The starting design was a nanobody modelled against a largely helical patch of a glutaredoxin domain-containing protein from Perkinsus. All structures and effects on binding described here were computed, not measured.

Target sequence: MSLFPSDTDDEMKALKGASLDEVITARDCVIFSTPACGWCIKAKRFLTEDLMVRCNFYSLHDSPLLARDLINKTGMRTVPNIYIKGRHVGGYDELQKIYRKCRSGDPVDTDQPICDFMARGHDAVLKASE

Starting nanobody: DVQLVESGGGVVQPGGSLRLSCVASGYTSRIAIMGWYRQAPGKEREKVAHINHLGWALYADSAKGRFTISRDESKNTVYLQMNSLRPEDTAAYYCRAIDRRTRRSYWGQGTLVTVSS

Structure prediction before any mutation:
Amino acid sequence: MSLFPSDTDDEMKALKGASLDEVITARDCVIFSTPACGWCIKAKRFLTEDLMVRCNFYSLHDSPLLARDLINKTGMRTVPNIYIKGRHVGGYDELQKIYRKCRSGDPVDTDQPICDFMARGHDAVLKASE
Amino acid sequence: DVQLVESGGGVVQPGGSLRLSCVASGYTSRIAIMGWYRQAPGKEREKVAHINHLGWALYADSAKGRFTISRDESKNTVYLQMNSLRPEDTAAYYCRAIDRRTRRSYWGQGTLVTVSS
Repeated sequence: MSLFPSDTDDEMKALKGASLDEVITARDCVIFSTPACGWCIKAKRFLTEDLMVRCNFYSLHDSPLLARDLINKTGMRTVPNIYIKGRHVGGYDELQKIYRKCRSGDPVDTDQPICDFMARGHDAVLKASE
Repeated sequence: DVQLVESGGGVVQPGGSLRLSCVASGYTSRIAIMGWYRQAPGKEREKVAHINHLGWALYADSAKGRFTISRDESKNTVYLQMNSLRPEDTAAYYCRAIDRRTRRSYWGQGTLVTVSS
């Protein structure tokens, strides 16, 4: 079933017809998914509930051309397919590996922007509560 | 709802240490992040540190190397160990908890820390 809150749904609708690069850069975190994807649900909960960061969730079911372009760009046919800060993370397993290195203080240098993003928490929640 | 009670504040000389505690009660299983904030007289409230329920701790620059945030899940308690205290650390210290689903914040009433000779 749908994992997407109202804000995420509105952002997905606003991005229909956009190029792959426009979708990837629309927000600091983008997750490409399909309906009823268990690992997509796990990725969503991890990022939005455990880490309290904000991500766009975009269903590839609704855009076959976008799905094709994503496969061509990444070489990945599976979901979730995750971008953070414009950088390709990969799937759920790759996300978890990066997270563990960020948390231990030992990230690869090119992953530091991903670490910084995951550390921030949701900006709107922090601002509204200050 | 979640209720937060801070304790451990007091008066300490420069270079001293204090350990603040924040006990949470109510719907605590829904808390994603707990943290410590402080407000010095005439200044805006600022983040000191936070820790998520997975144990990942983050610190403001002013706290790095001197303060440690930790949690005890069995007691629904978050601690702030403050070492090498300076007069600039004088402030009211507040505990904050954030609900992982609603993103609502809960605040304690604060505990005073005074660092002076």

Residues are numbered sequentially along each chain, without an antibody numbering scheme. In the nanobody's CDR1, A32 and I33 rested on target M52. In CDR2, H53 hydrogen-bonded to target D50, while W56 lay among target L51, Y99, C102, R103, M118 and A119. In CDR3, R100 and R101 formed salt bridges with target D50 and E49, respectively, and R96, I98 and R103 reached target V125. Each step mutated the current lead, meaning the best design so far.

The first step was N52→H/L54→M/L58→P/D99→L. N52 had grazed target D50 and L51, L54 had touched target F46, D50 and R103, L58 had met target A119, and D99 had brushed target M52. The variant came out far behind in the prediction, with no reliable pose. Proline may have distorted the CDR2 backbone, but the four mutations could not be separated.

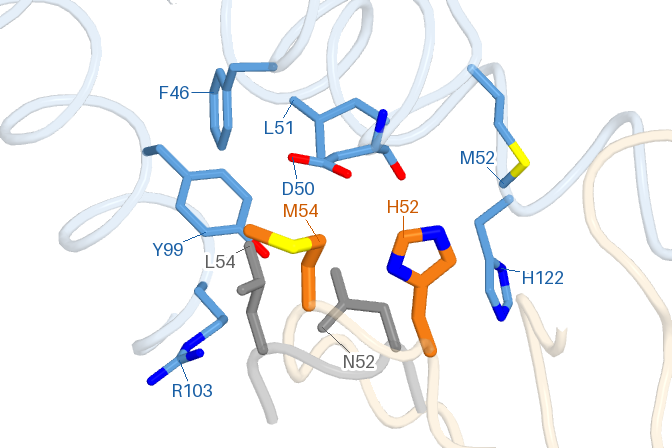
L54→M and N52→H near target F46, D50 and L51, with old side chains gray, new ones orange and target residues blue. The close-ups each come from a single predicted structure, whose polar contacts are dashed; some don't hold up in repeat predictions, and the text doesn't count them.

Next came I98→T/R103→Y in CDR3, where both old residues touched target V125 and the arginine also met target M52. This pair came out ahead in the prediction and became the current lead. T98 lay against target M52, while Y103 contacted target L3, F4, M52, H122 and A124 and hydrogen-bonded to the backbone of target T48. The ring's broader coverage plausibly helped, though the threonine may have contributed.

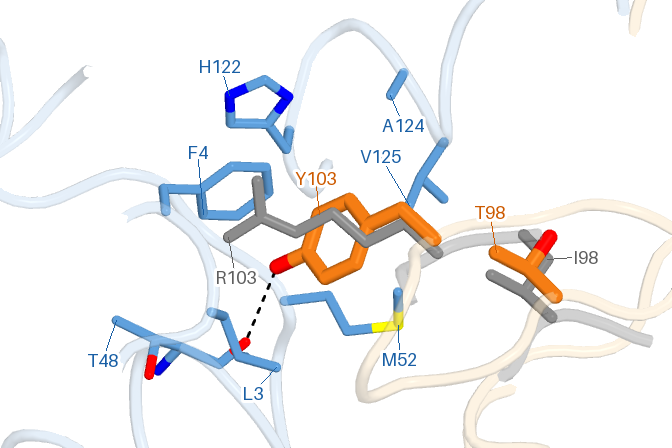
R103→Y and I98→T with target L3, F4, T48, M52 and V125.

The third step combined I33→V/N52→D/G55→S/R100→L. I33 had touched target M52 and V125, N52 had skimmed target D50 and L51, the G55 backbone had bonded to target R103, and R100 had paired with target D50. The prediction put this variant far behind and could not place it with confidence. Removing a positive charge and adding a negative one beside an acidic patch was a likely cause.

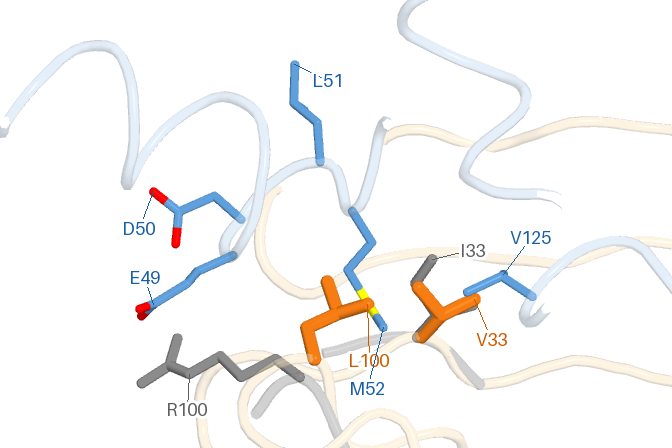
R100→L and I33→V, laid onto the earlier design's pose, near target E49, D50 and M52.

I33→M was then tried alone, replacing a side chain that touched target M52 and V125. It came out ahead in the prediction and was carried forward. M33 kept the contact with target M52, and binder L54 gained one with target D50. Methionine, unbranched and flexible, may have let the neighbouring loops settle more comfortably.

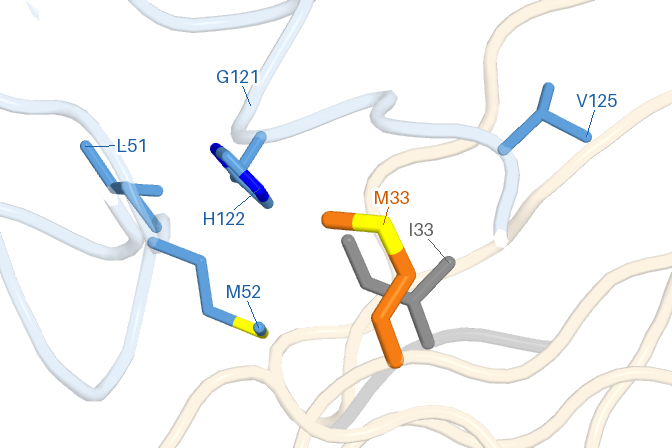
I33→M beside target M52, G121, H122 and V125.

The fifth step was M33→I/Y103→L. M33 had rested on target M52, and Y103 had covered target F4, M52 and H122 while bonding to the backbone of target T48 and V53. The result fell far behind in the prediction. I33 still met target M52, but L103 reached only target V125, and binder R101 lost its salt bridge. Leucine's side chain cannot hydrogen-bond, which probably compounded the cost of giving up methionine.

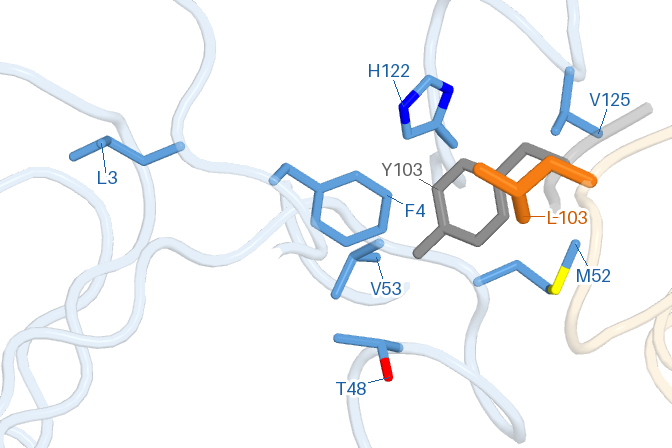
Y103→L among target F4, T48, M52, V53 and V125.

A32→T/L54→Y/G55→E/W56→M altered the alanine on target M52, two residues whose backbones bonded to target R103, and the tryptophan lying against target Y99, C102 and M118. In the prediction it came out far behind, without a dependable pose. Loss of the large ring was one plausible reason, and crowding at binder positions 54 and 55 another.

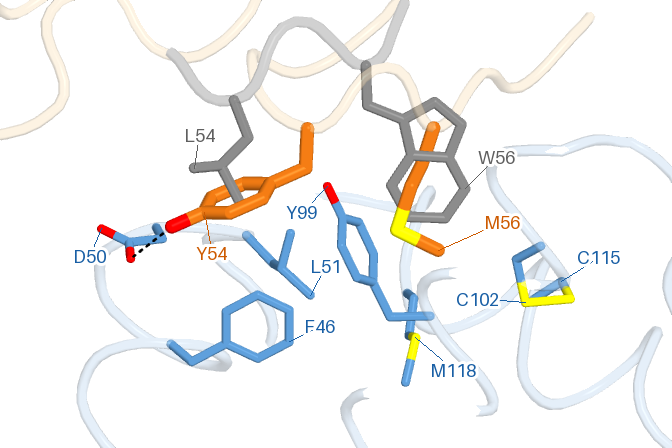
W56→M and L54→Y near target F46, L51, Y99 and M118.

The seventh step, W56→D, changed only the tryptophan, which touched target L51, Y99, C102, R103, M118 and A119. The variant landed far behind in the prediction, and its placement was uncertain. A small, charged aspartate presumably could not cover this mostly nonpolar surface, and burying it would mean stripping away its water.

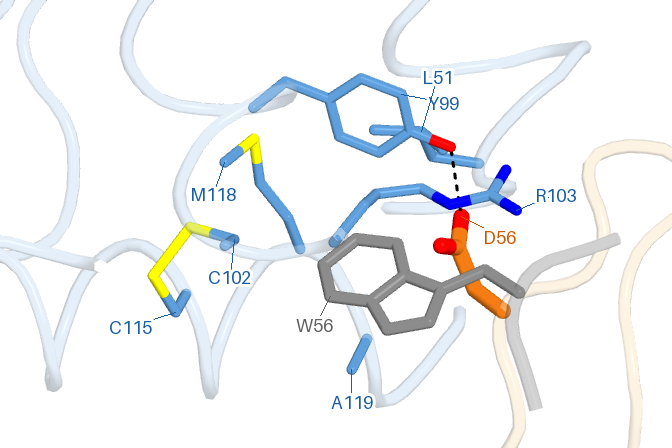
W56→D among target L51, Y99, C102, M118 and A119.

Y103→P replaced the ring that lay on target F4, M52 and H122 and bonded to the target backbone. This single mutation came out far behind in the prediction, yielding no trustworthy pose. Proline lacks tyrosine's reach and hydroxyl group, and may also have bent CDR3 out of shape.

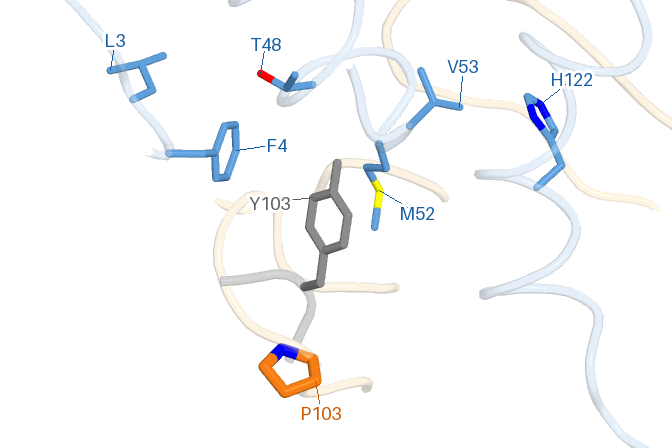
Y103→P with target F4, T48, M52 and H122.

The ninth step was N52→K/L58→I/R101→F/Y103→R. N52 had only grazed target D50 and L51, L58 had touched target A119, R101 had paired with target E49, and Y103 had covered target F4, M52 and H122. The combination came out ahead in the prediction, and all four mutations entered the current lead.

In a shifted pose, K52 hydrogen-bonded to the backbone of target L51, M118 and R120. I58 stayed on target A119, F101 lay against target E49, and binder R103 bonded to the backbone of target T48 while touching target M52 and V125. Binder M33 and H50 gained contact with target G121, although H53 lost its hydrogen bond to target D50. Lysine's long reach and charged tip suit exposed backbone carbonyls, making it a plausible contributor, but it was not tested alone.

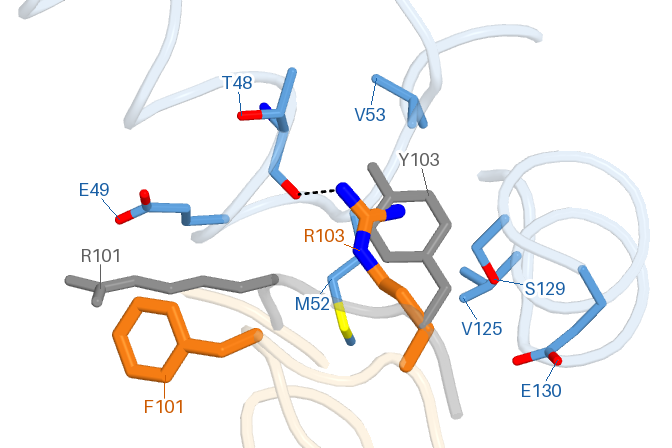
Y103→R and R101→F near target T48, E49, M52 and V125.

K52→H/L54→F/R96→N/T98→R followed. K52 had held the target backbone, L54 had touched target R103, R96 had formed a salt bridge with target D123, and T98 had met target M52. The prediction left this variant far behind. The pose moved, and although F54 and R98 found new contacts, H52 merely touched target L51 and N96 had no steady partner. The extra bulk apparently did not repay the lost polar bonds.

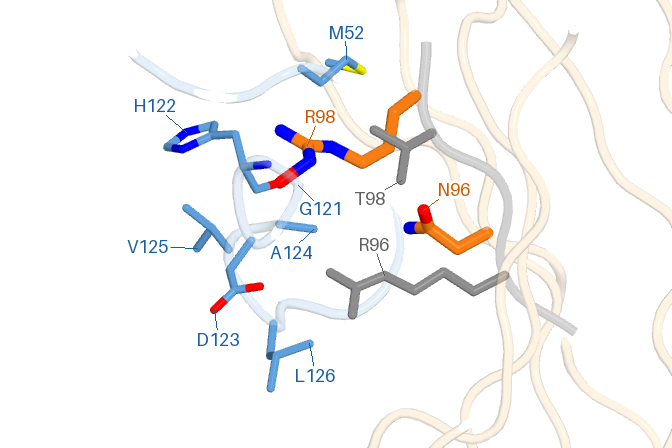
T98→R and R96→N beside target M52, H122 and D123.

The eleventh step made I31→F/M33→I/T98→I/F101→R. I31 had no lasting contact, M33 had touched target M52, G121 and H122, T98 had met target M52, and F101 had rested on target E49. It came out far behind in the prediction. F31 remained unengaged, R101 only brushed target E49, and both new isoleucines lay on target M52 and V125 in an altered pose. Drifting from target G121 and H122 may have been the cost.

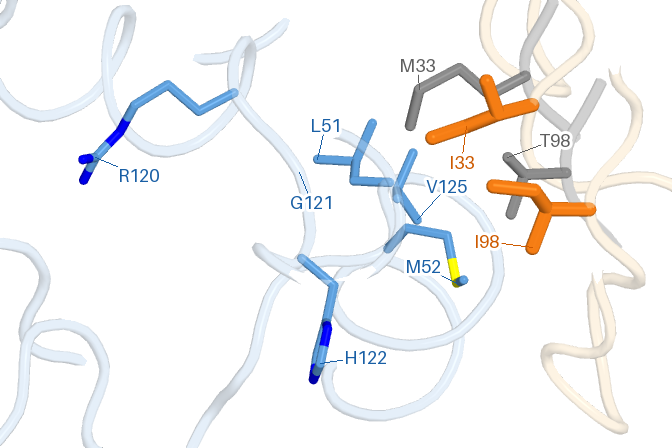
M33→I and T98→I with target M52, G121, H122 and V125.

M33→F/R103→I changed two residues on target M52, the first also bonded through its backbone to target H122 and the second to the backbone of target T48. The pair finished far behind in the prediction. Both replacements still touched target M52, and I103 reached target L3, but both hydrogen bonds were gone. Nonpolar contact alone seemed a poor substitute.

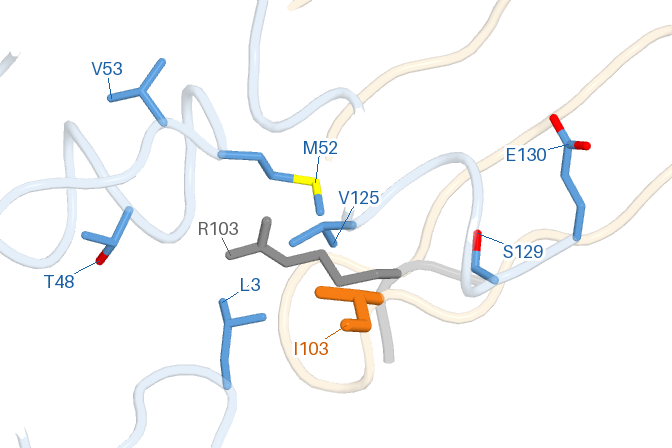
R103→I near target L3, T48, M52 and V125.

In A32→Y/R103→N, the alanine had sat on target M52 and the arginine had spanned target T48, M52 and V125. The variant came out far behind in the prediction, with no convincing pose to explain why. Tyrosine might have been too large for its place, or asparagine too short.

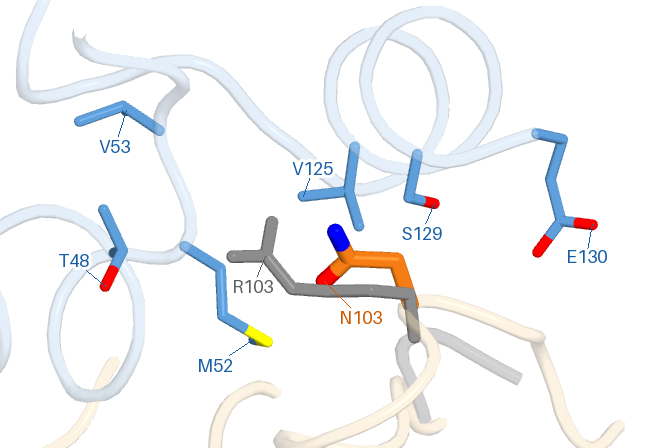
R103→N, laid onto the earlier design's pose, near target T48, M52 and V125.

The fourteenth step was M33→I/W56→F/I58→V/T98→I. M33 and T98 had shared target M52, and W56 and I58 had shared target A119, with the tryptophan extending to target Y99 and C102. The prediction placed it far behind and left its pose in doubt. Smaller side chains at 56 and 58 may have covered too little surface, though the other mutations could also have mattered.

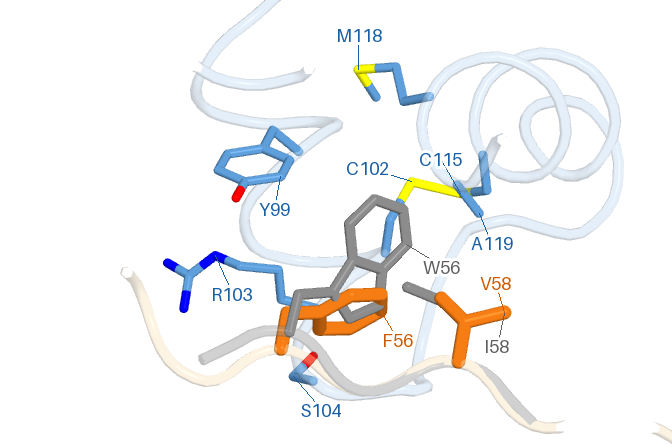
W56→F and I58→V, laid onto the earlier design's pose, near target Y99, C102 and A119.

M33→I/K52→N restored two starting residues. M33 had touched target M52, G121 and H122, and K52 had bonded to target L51, M118 and R120. This came out far behind in the prediction. As the pose shifted, I33 kept the same neighbours without the backbone bond to target H122, and N52 simply leaned on that histidine. This suggested that methionine and lysine together supported the hydrogen bonding in this region.

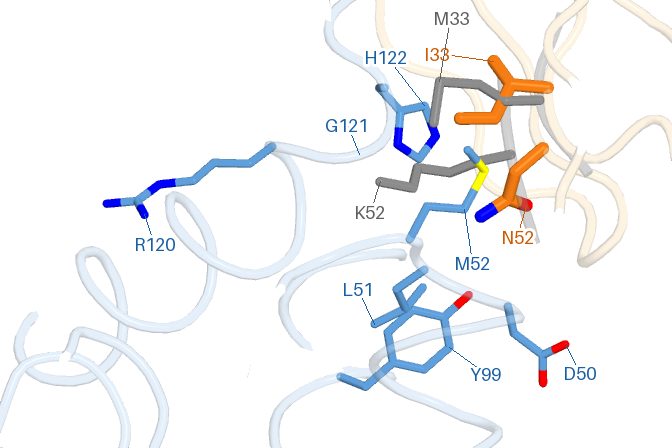
M33→I and K52→N among target L51, M52, R120 and H122.

A32→L/M33→I/K52→N/T98→I repeated those reversions and also changed A32 and T98, both resting on target M52. It came out behind the current lead in the prediction. In a different pose, L32, I33 and N52 gathered around target H122, with N52 hydrogen-bonding to it, and I98 met target V125 and L126. These contacts may have partly offset the loss of lysine's bonds.

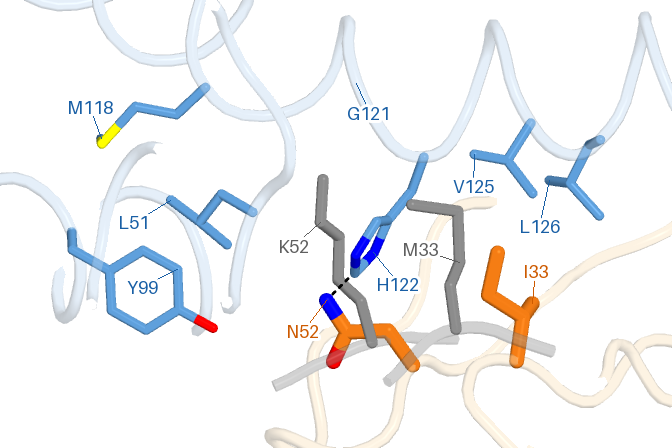
M33→I and K52→N with target L51, H122, V125 and L126.

The seventeenth step, L54→V, shortened a side chain that lay against target R103. Valine came out behind in the prediction. It touched target D50 and bonded through its backbone to target R103, but neighbouring binder H53 lost its packing against target F46, D50 and L51. Branching close to the backbone may have nudged that histidine out of place.

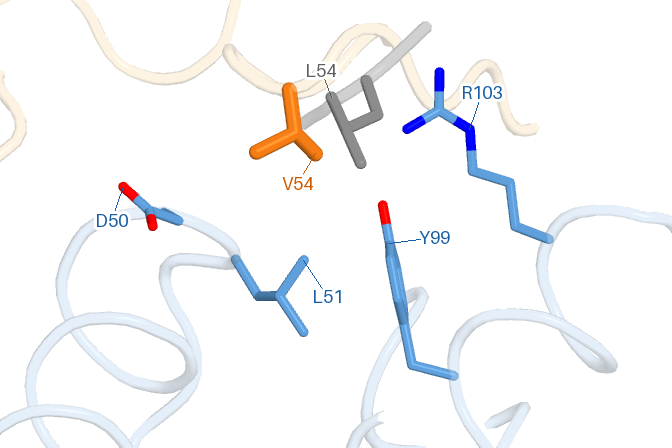
L54→V beside target D50, L51, Y99 and R103.

Then came G35→A/L54→F/F101→H/R103→Y. G35 had grazed target H122, L54 had touched target R103, F101 had met target E49, and binder R103 had spanned target T48, M52 and V125. The variant came out far behind in the prediction. H101 hydrogen-bonded to target E49 and Y103 kept the bond to target T48, but A35 had no steady contact and F54 offered only a backbone bond. Binder H53 lost contacts with target F46 and L51 and a hydrogen bond to target Y99, again suggesting a disturbed CDR2.

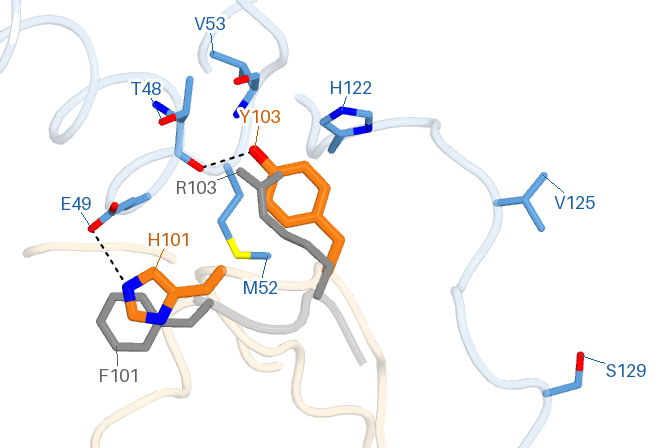
R103→Y and F101→H near target T48, E49, M52 and H122.

The best design overall was the lead from the ninth step, which came out far ahead of the start in the prediction and had a confidently modelled interface. It carried I33→M/N52→K/L58→I/I98→T/R101→F, with binder position 103 back at arginine.

Final nanobody: DVQLVESGGGVVQPGGSLRLSCVASGYTSRIAMMGWYRQAPGKEREKVAHIKHLGWAIYADSAKGRFTISRDESKNTVYLQMNSLRPEDTAAYYCRATDRFTRRSYWGQGTLVTVSS

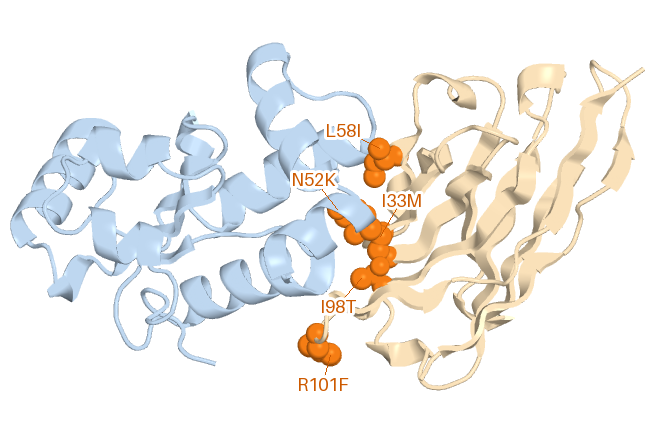
The whole final complex, with the target pale blue, the binder pale orange and side chains that differ from the start as orange spheres.

Against this target, the predictions favored a large aromatic anchor surrounded by hydrogen bonds to the target backbone. Binder W56 covered the surface around target Y99, C102, M118 and A119, with an aliphatic residue at 58 beside it. Flexible M33 and long, positive K52, together with H50, engaged target L51, M52 and the stretch from M118 to H122. Leucine was preferred at binder position 54, apparently because it kept H53 seated, and small A32 and T98 rested on target M52.

Binder R96 and R100 matched the acidic target residues D123 and D50, whereas the salt bridge to target E49 was dispensable in the best design. At binder position 103, every lead had arginine or tyrosine, both long enough to hydrogen-bond to target T48. The predictions disfavored aspartate at 56, proline at 103, valine at 54 and isoleucine in place of methionine at 33, along with combinations that traded these polar links for nonpolar bulk.